The target is a bacterial oxidized purine nucleoside triphosphate hydrolase, or possibly one domain of it.

Target sequence: MRQCTLVFVFNQKKQILLAMKKRGFGEGKWNGAGGKVEDGETIIQAASRELAEETGISIAPEKLEARGVLHFHFSSKPEWNQDVNVFVSHGYTGSFEETEEMKPEWFDTDKIPFDTMWEDDIYWLPRVIEGEKVEFEFYFGDDGLIEEYAEVYGG

Starting minibinder sequence: MIFEFEFEADGAPATQIVDAELDGTARVYLYDAASGKTYDFPIRIDTEKRRIIVSKDAPVRYMSLELLKKASENLAKVSDELEARKNQ

In silico complex, binder last:
């Protein structure tokens, strides 16, 4: 399974940093910062690297807090199947800048633009914001919409 | 088998009933006094892989976060009990 990262940063005003994908896969959607884990790095190192590359925000890997994993399955595009490792942070250095690929913006956590995000986000992101560690499976059909999802629970 | 849970969500009482079979097919009924709403939807409980599977048509996205969290914790308890009964 391809390993990917996703990072959500909170400021002291209880706002969450999201970035608009300006082109390519996910164009027009807000999301956290993240990407594929590369050879020779740990998942948490990749999370820190991708955040800095996409937003200019610097957070040391050891300051990132794990919030779980999302398993994505695409019936029409199984080569897109991936695990997304979710992290949060409340501290950072640097300042964000709009790039050719990404437009970062702070959102109040009660005004998250779910209508312009991936469909799955409303099922898990509010729980992550409240400090939960989650594990979900999402199954996308031929229309690019969720057909089924599962919460993986601990016992 | 019928499981019943009474709890609080969003400052008001909530009731959850789970009507489950040993094979993991189940139906969830939720009454949420805070919103005045009742939710009724099927799920599948996979005790072996520890998953609670919900279709896209379930009204889960309309439920409050606190209601969802506590309802999910209760479903984990149902799953544990189903697994225990399979071993008897």
């Amino acid at each position: 399974m391809r390993q990917c990262t996703l990072v959500f940063v909170f400021n002291q005003k209880k706002q969450i940093l999201l970035a608009m994908k300006k082109r390519g896969f996910g164009e027009g959607k807000w999301n956290g910062a993240g990407g594929k884990v590369e050879d020779g790095e740990t998942i948490i190192q990749a999370a820190s690297r991708e955040l800095a590359e996409e937003t200019g925000i610097s957070i040391a890997p050891e300051k990132l807090e794990a919030r779980g994993v999302l398993h994505f399955h695409f019936s029409s595009k199984p080569e897109w199947n991936q695990d997304v490792n979710v992290f949060v942070s409340h501290g950072y250095t640097g300042s964000f800048e709009e790039t050719e690929e990404m437009k970062p913006e702070w959102f109040d956590t009660d005004k998250i633009p779910f209508d312009t995000m991936w469909e799955d986000d409303i099922y898990w992101l509010p729980r992550v914001i409240e400090g939960e560690k989650v594990e979900f499976e999402f199954y996308f059909g031929d229309d690019g919409l969720i057909e089924e999802y599962a919460e993986v629970y601990g016992g | 088998m019928i499981f019943e849970f009474e709890f609080e969500a969003d400052g008001a009482p909530a009731t959850q009933i789970v009507d489950a079979e040993l094979d993991g097919t189940a139906r969830v009924y939720l009454y949420d006094a805070a919103s005045g709403k009742t939710y009724d939807f099927p799920i599948r409980i996979d005790t072996e892989k520890r998953r609670i599977i919900v279709s896209k048509d379930a009204p889960v996205r309309y439920m409050s976060l606190e209601l969802l969290k506590k309802a999910s914790e209760n479903l984990a308890k149902v799953s544990d009990e189903l697994e225990a009964r399979k071993n008897q």

All structures and binding outcomes here are computed predictions, not measurements.

Does V54Y hurt binding to the target? Prediction: no, it helps greatly. In the binder's fifth strand, Val54 and Tyr54 both make a backbone hydrogen bond with target Tyr149 and rest against it. The aromatic ring probably covers that neighbor more fully than valine can. Tyr54 is carried forward.

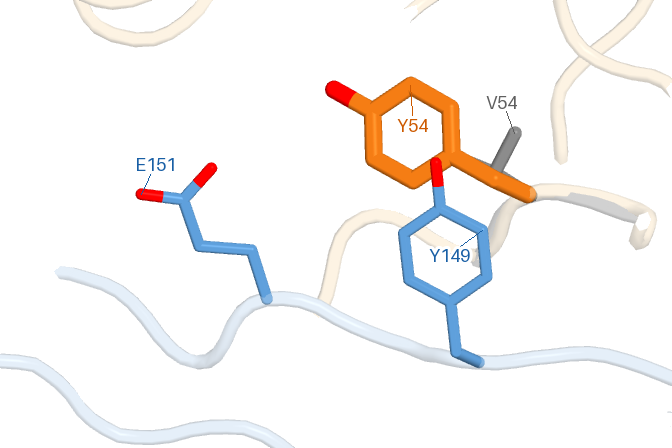
V54Y beside target Tyr149 and Glu151, with the old side chain gray, the new one orange and target residues blue. Throughout, dashed lines are the polar contacts of just the one model drawn; the text goes by what most predictions agree on, which may be fewer bonds.

Is Y54H an upgrade on this new design? Prediction: no, a downgrade. Histidine keeps both contacts with target Tyr149, and binder Val60 now meets target Tyr123. The smaller, more polar ring may make a poorer packing partner, so Tyr54 stays.

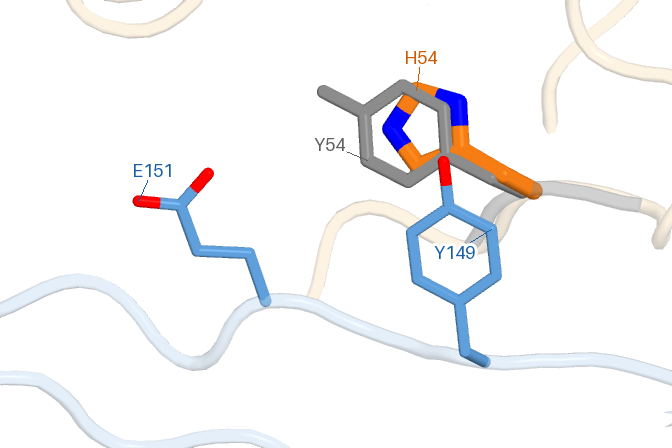
Y54H beside target Tyr149 and Glu151.

True or false: Y54I binds less well than the best design so far? Prediction: true, far less well. Isoleucine still pairs with and touches target Tyr149, but binder Arg51 loses its hydrogen bond to target Tyr139. Hydrophobicity alone seems no substitute for tyrosine's flat ring, which stays.

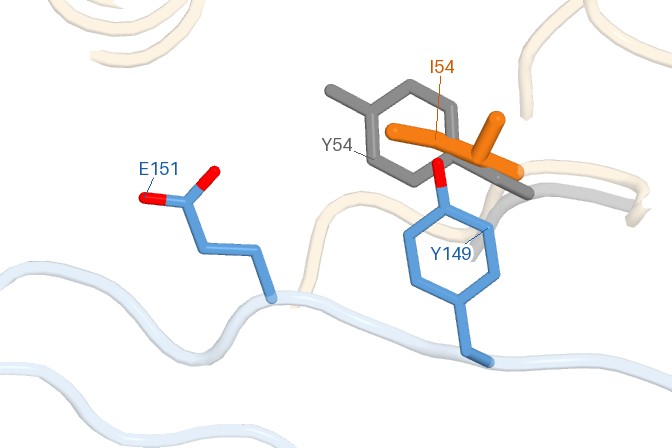
Y54I with target Tyr149 and Glu151.

What would you expect K86R to do to binding, if anything? Prediction: probably nothing. Neither lysine nor arginine makes lasting contact with the target from this part of the binder's helix. Lys86 remains.

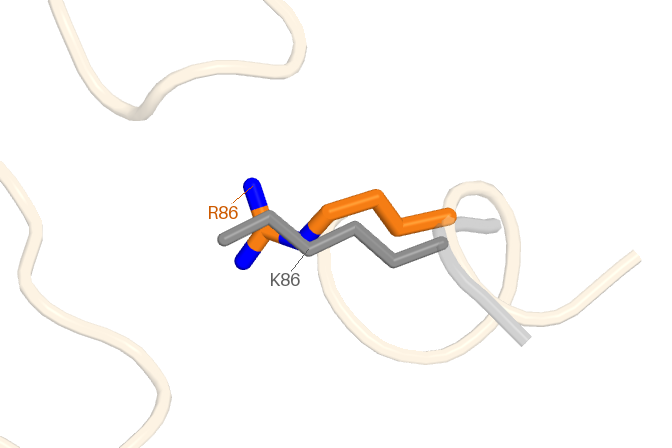
K86R, with no target residue near enough to draw.

Will the target be bound less tightly after L68R? Prediction: no, more tightly. Leu68, on the binder's helix, has no steady partner on the target, whereas Arg68 hydrogen-bonds to the backbone of target Ile122. A long side chain tipped with hydrogen-bond donors plausibly supplies what leucine cannot. Arg68 joins Tyr54 in the best design so far.

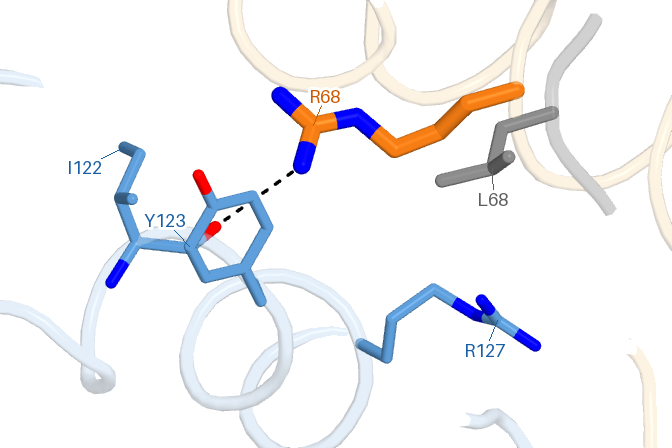
L68R near target Ile122, Tyr123 and Arg127.

With I52K, is binding tightened or loosened? Prediction: loosened, by the look of it. This strand position keeps its backbone bond to target Glu151 and its contact with target Tyr153. Lysine adds packing and a salt bridge with Glu151, and binder Arg61 pairs with target Glu119, while binder Lys56 leaves target Ile146. Confining a charge where isoleucine sat may cost more than the bridges return. Ile52 stays.

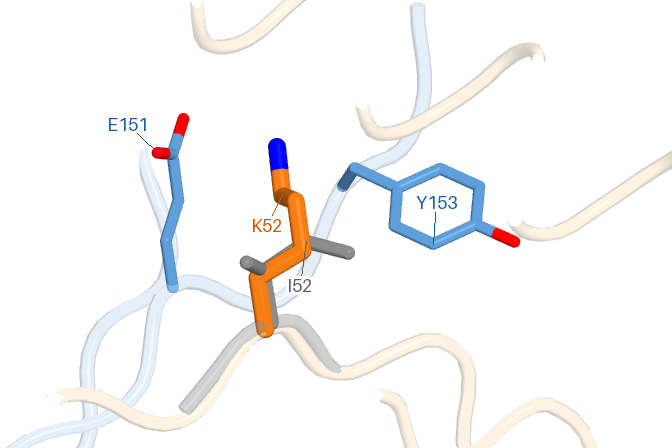
I52K beside target Glu151 and Tyr153.

Does R50D hurt binding? Prediction: yes, binding suffers. Aspartate, like arginine, joins the binder's strand to the backbone of target Tyr153 and lies against that residue. Binder Val60 gains contact with target Tyr123, and binder Lys56 loses target Ile146. A negative charge may be unwelcome near this acidic target strand, though the contacts do not settle it. Arg50 is retained.

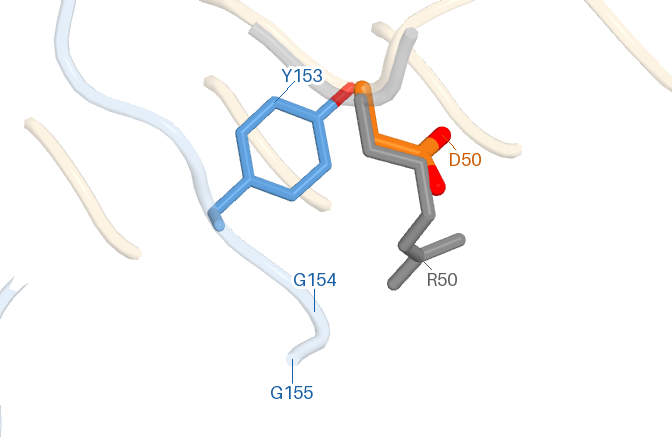
R50D near target Tyr153, Gly154 and Gly155.

Is K69Y an upgrade? Prediction: no, a downgrade. From the binder's helix, Lys69 both touches target Glu132 and forms a salt bridge with it. Tyrosine keeps only the touch, and binder Leu65 loses contact with target Arg127. The missing charge pair is the likely cost, and Lys69 stays.

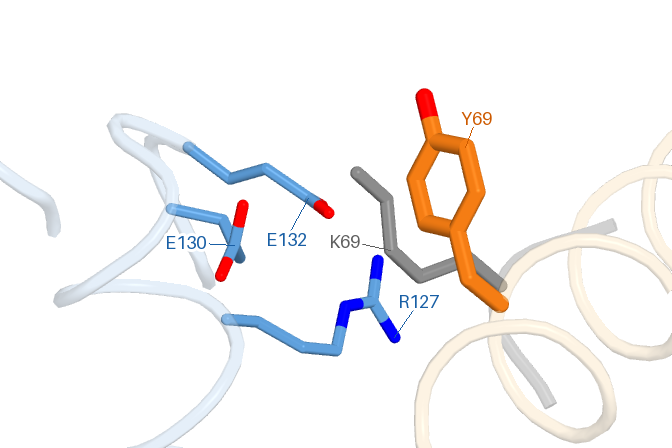
K69Y near target Arg127, Glu130 and Glu132.

True or false: I52A binds less well than the best design so far? Prediction: true. Alanine preserves the backbone bond to target Glu151 and still reaches target Tyr153, which binder Leu75 now also touches. Together with the lysine step, this suggests that the position needs hydrophobic bulk. Ile52 is kept.

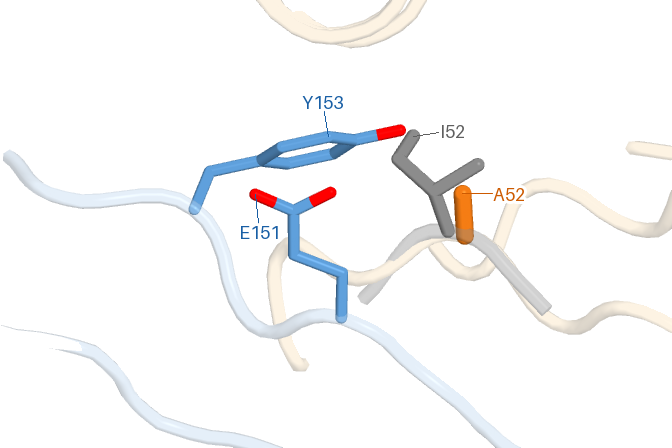
I52A with target Glu151 and Tyr153.

What would you expect from R51L? Prediction: probably no real change. On the binder's strand, Arg51 makes a salt bridge with target Glu137 and a hydrogen bond to target Tyr139. Leucine gives up both but lies against Glu137 and still covers target Ala150 and Val152, while binder Ile53 gains contact with Ala150. Packing may offset the lost polar bonds. Arg51 stays.

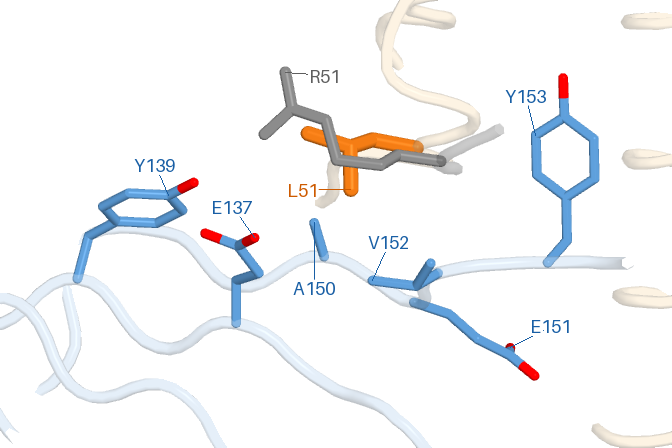
R51L near target Glu137, Tyr139, Ala150 and Val152.

Will the target be held less tightly after Y54W? Prediction: yes, far less tightly. Tryptophan keeps both contacts with target Tyr149, but binder Arg51, Lys56 and Arg61 lose their respective links to target Tyr139, Ile146 and Ile122. The double ring may be too large to let the rest of the interface settle. Tyr54 remains.

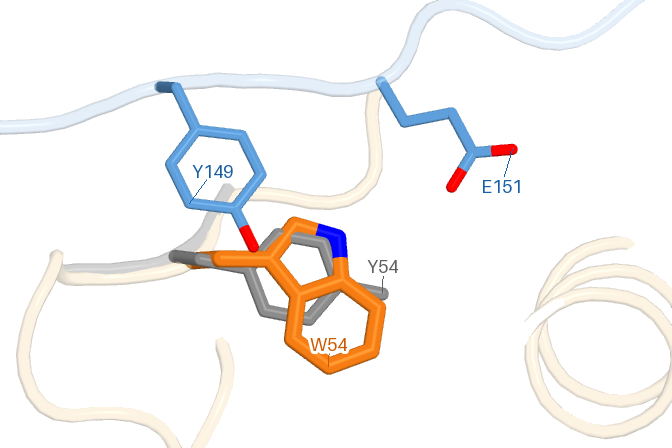
Y54W beside target Tyr149 and Glu151.

Does A76I tighten or loosen binding? Prediction: it appears to tighten it. Both alanine and isoleucine reach from the binder's helix to target Tyr153. No new partner appears, so the gain presumably comes from a larger hydrophobic side chain filling more space against the same ring. Ile76 is carried forward with Tyr54 and Arg68.

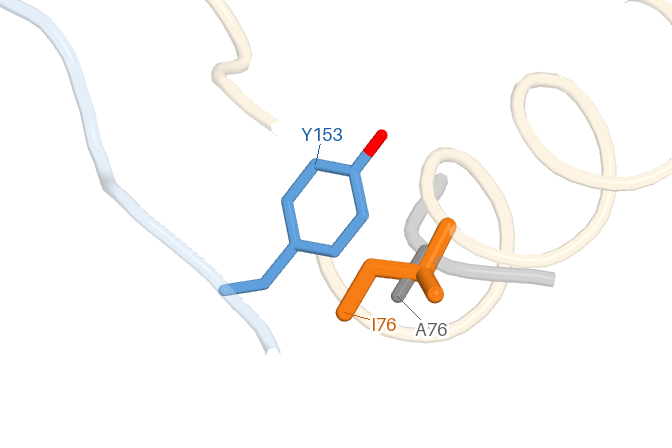
A76I beside target Tyr153.

Does L65E hurt binding? Prediction: yes, severely. Leu65, on the binder's helix, nestles against target Pro126, Arg127 and Glu130. Glutamate keeps Pro126 and forms a salt bridge with Arg127, but brings its negative charge close to target Glu132. Binder Arg61 also loses target Ile122, and binder Lys69 loses Arg127. Repulsion and lost packing probably outweigh the bridge, and Leu65 stays.

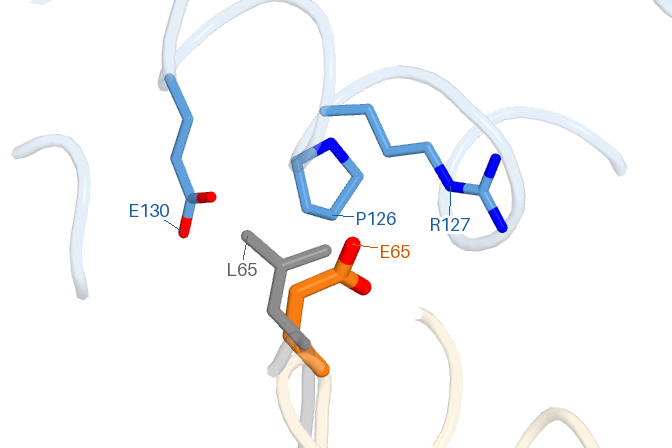
L65E near target Pro126, Arg127 and Glu130.

Is R51M an upgrade? Prediction: no, more of a sidegrade. Like leucine, methionine trades the polar bonds to target Glu137 and Tyr139 for packing against Glu137, while still touching target Ala150 and Val152. Binder Ile53 again picks up Ala150. The position seems to accept either chemistry, and Arg51 remains.

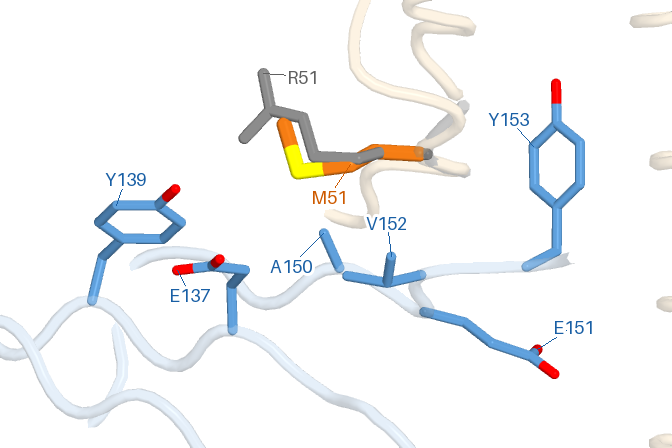
R51M near target Glu137, Tyr139, Ala150 and Val152.

True or false: S79W binds less well than the best design so far? Prediction: true, by a wide margin. Ser79, on the binder's helix, touches and hydrogen-bonds to target Tyr153, whereas tryptophan finds no stable contact. Binder Arg50 loses a hydrogen bond to the Tyr153 backbone, and binder Arg51 leaves target Ala150. New bonds from binder Lys49 to target Glu137 and from binder Ser72 to Tyr153 apparently cannot compensate. The site probably suits a small polar residue, and Ser79 stays.

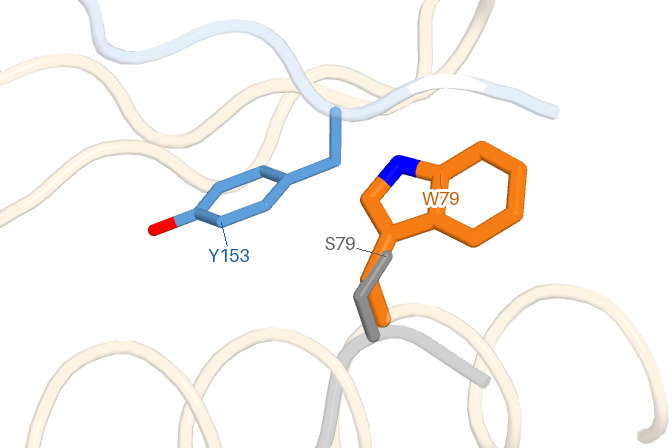
S79W with target Tyr153.

What would you expect S72N to do to binding? Prediction: probably weaken it. Serine and asparagine both hydrogen-bond from the binder's helix to target Glu151, but with the replacement binder Lys69 loses contact with target Arg127. Making that bond with a longer side chain may nudge the helix. Ser72 is retained.

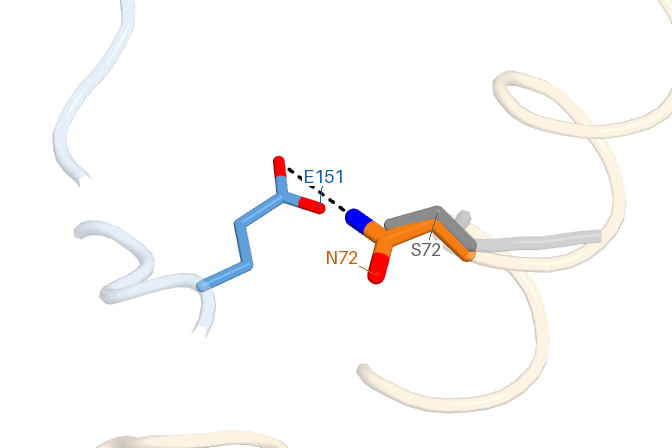
S72N beside target Glu151.

Will the target be bound less tightly after V60F? Prediction: yes, less tightly. From this binder loop, valine and phenylalanine alike only graze target Tyr149, so the contacts leave the loss unexplained. Val60 stays.

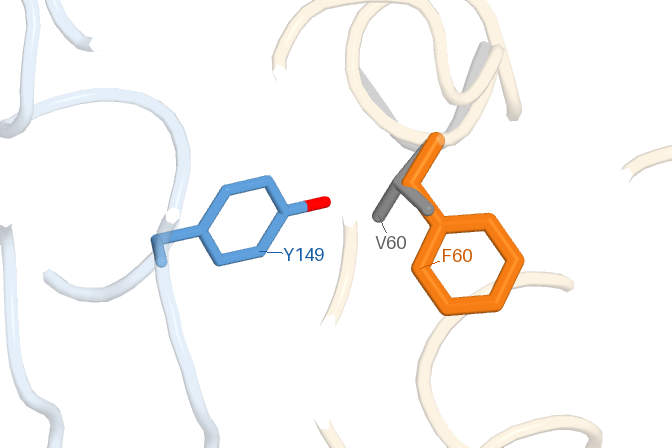
V60F near target Tyr149.

With K56R, is binding tightened or loosened? Prediction: seemingly neither. Either residue in this binder loop touches target Glu147 and pairs with its backbone. Arginine moves the salt bridge from target Glu119 to target Asp143, and exchanges packing against target Ile146 for a hydrogen bond to its backbone. The trades appear to balance, and Lys56 remains.

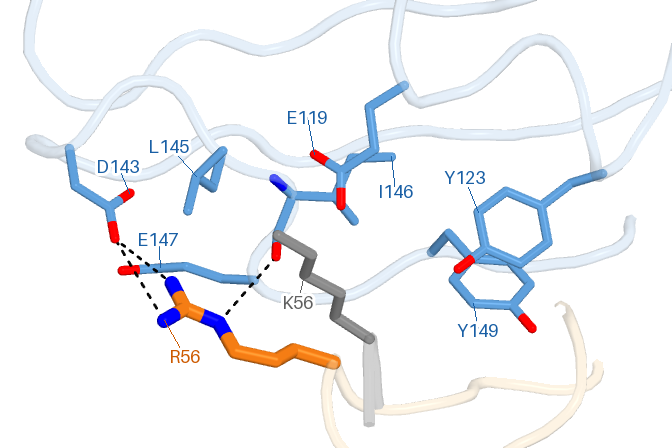
K56R near target Glu119, Asp143, Ile146 and Glu147.

The best design overall carries V54Y/L68R/A76I and is predicted to bind far better than the start, with a confidently modelled interface.

Final sequence: MIFEFEFEADGAPATQIVDAELDGTARVYLYDAASGKTYDFPIRIDTEKRRIIYSKDAPVRYMSLELRKKASENLIKVSDELEARKNQ

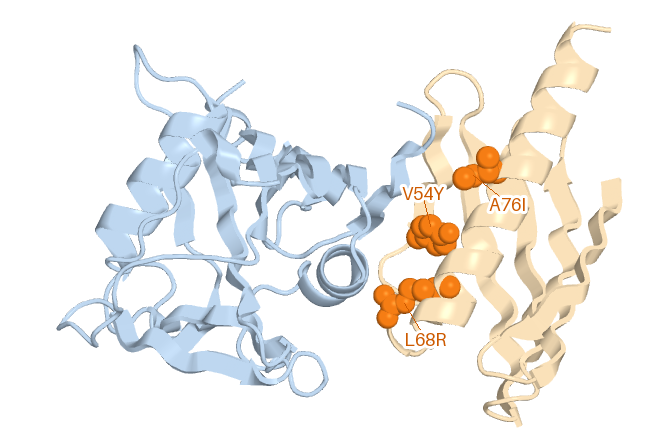
The final complex, with the target pale blue, the binder pale orange and side chains that differ from the start shown as orange spheres.

What, then, does this target want? The predictions favor a binder whose backbone, at positions 50, 52, 54 and 56, pairs with target Tyr153, Glu151, Tyr149 and Glu147. Side chains matter even when that pairing survives: the binder fares best with tyrosine at 54, hydrophobic isoleucine at 52 and arginine over aspartate at 50. Position 51 accepts arginine, leucine or methionine, and 56 accepts lysine or arginine.

Along the binder's helix, the predictions favor leucine at 65, a long hydrogen-bond donor at 68 for the backbone of target Ile122, and a positive charge at 69 facing target Glu132. Small serines suit binder positions 72 and 79, with isoleucine at 76 against target Tyr153. The same predictions argue against acidic residues at binder positions 50 and 65, tryptophan at 54 or 79 and phenylalanine at 60, and against giving up a well-seated hydrophobic side chain at 52 or 65 for a salt bridge.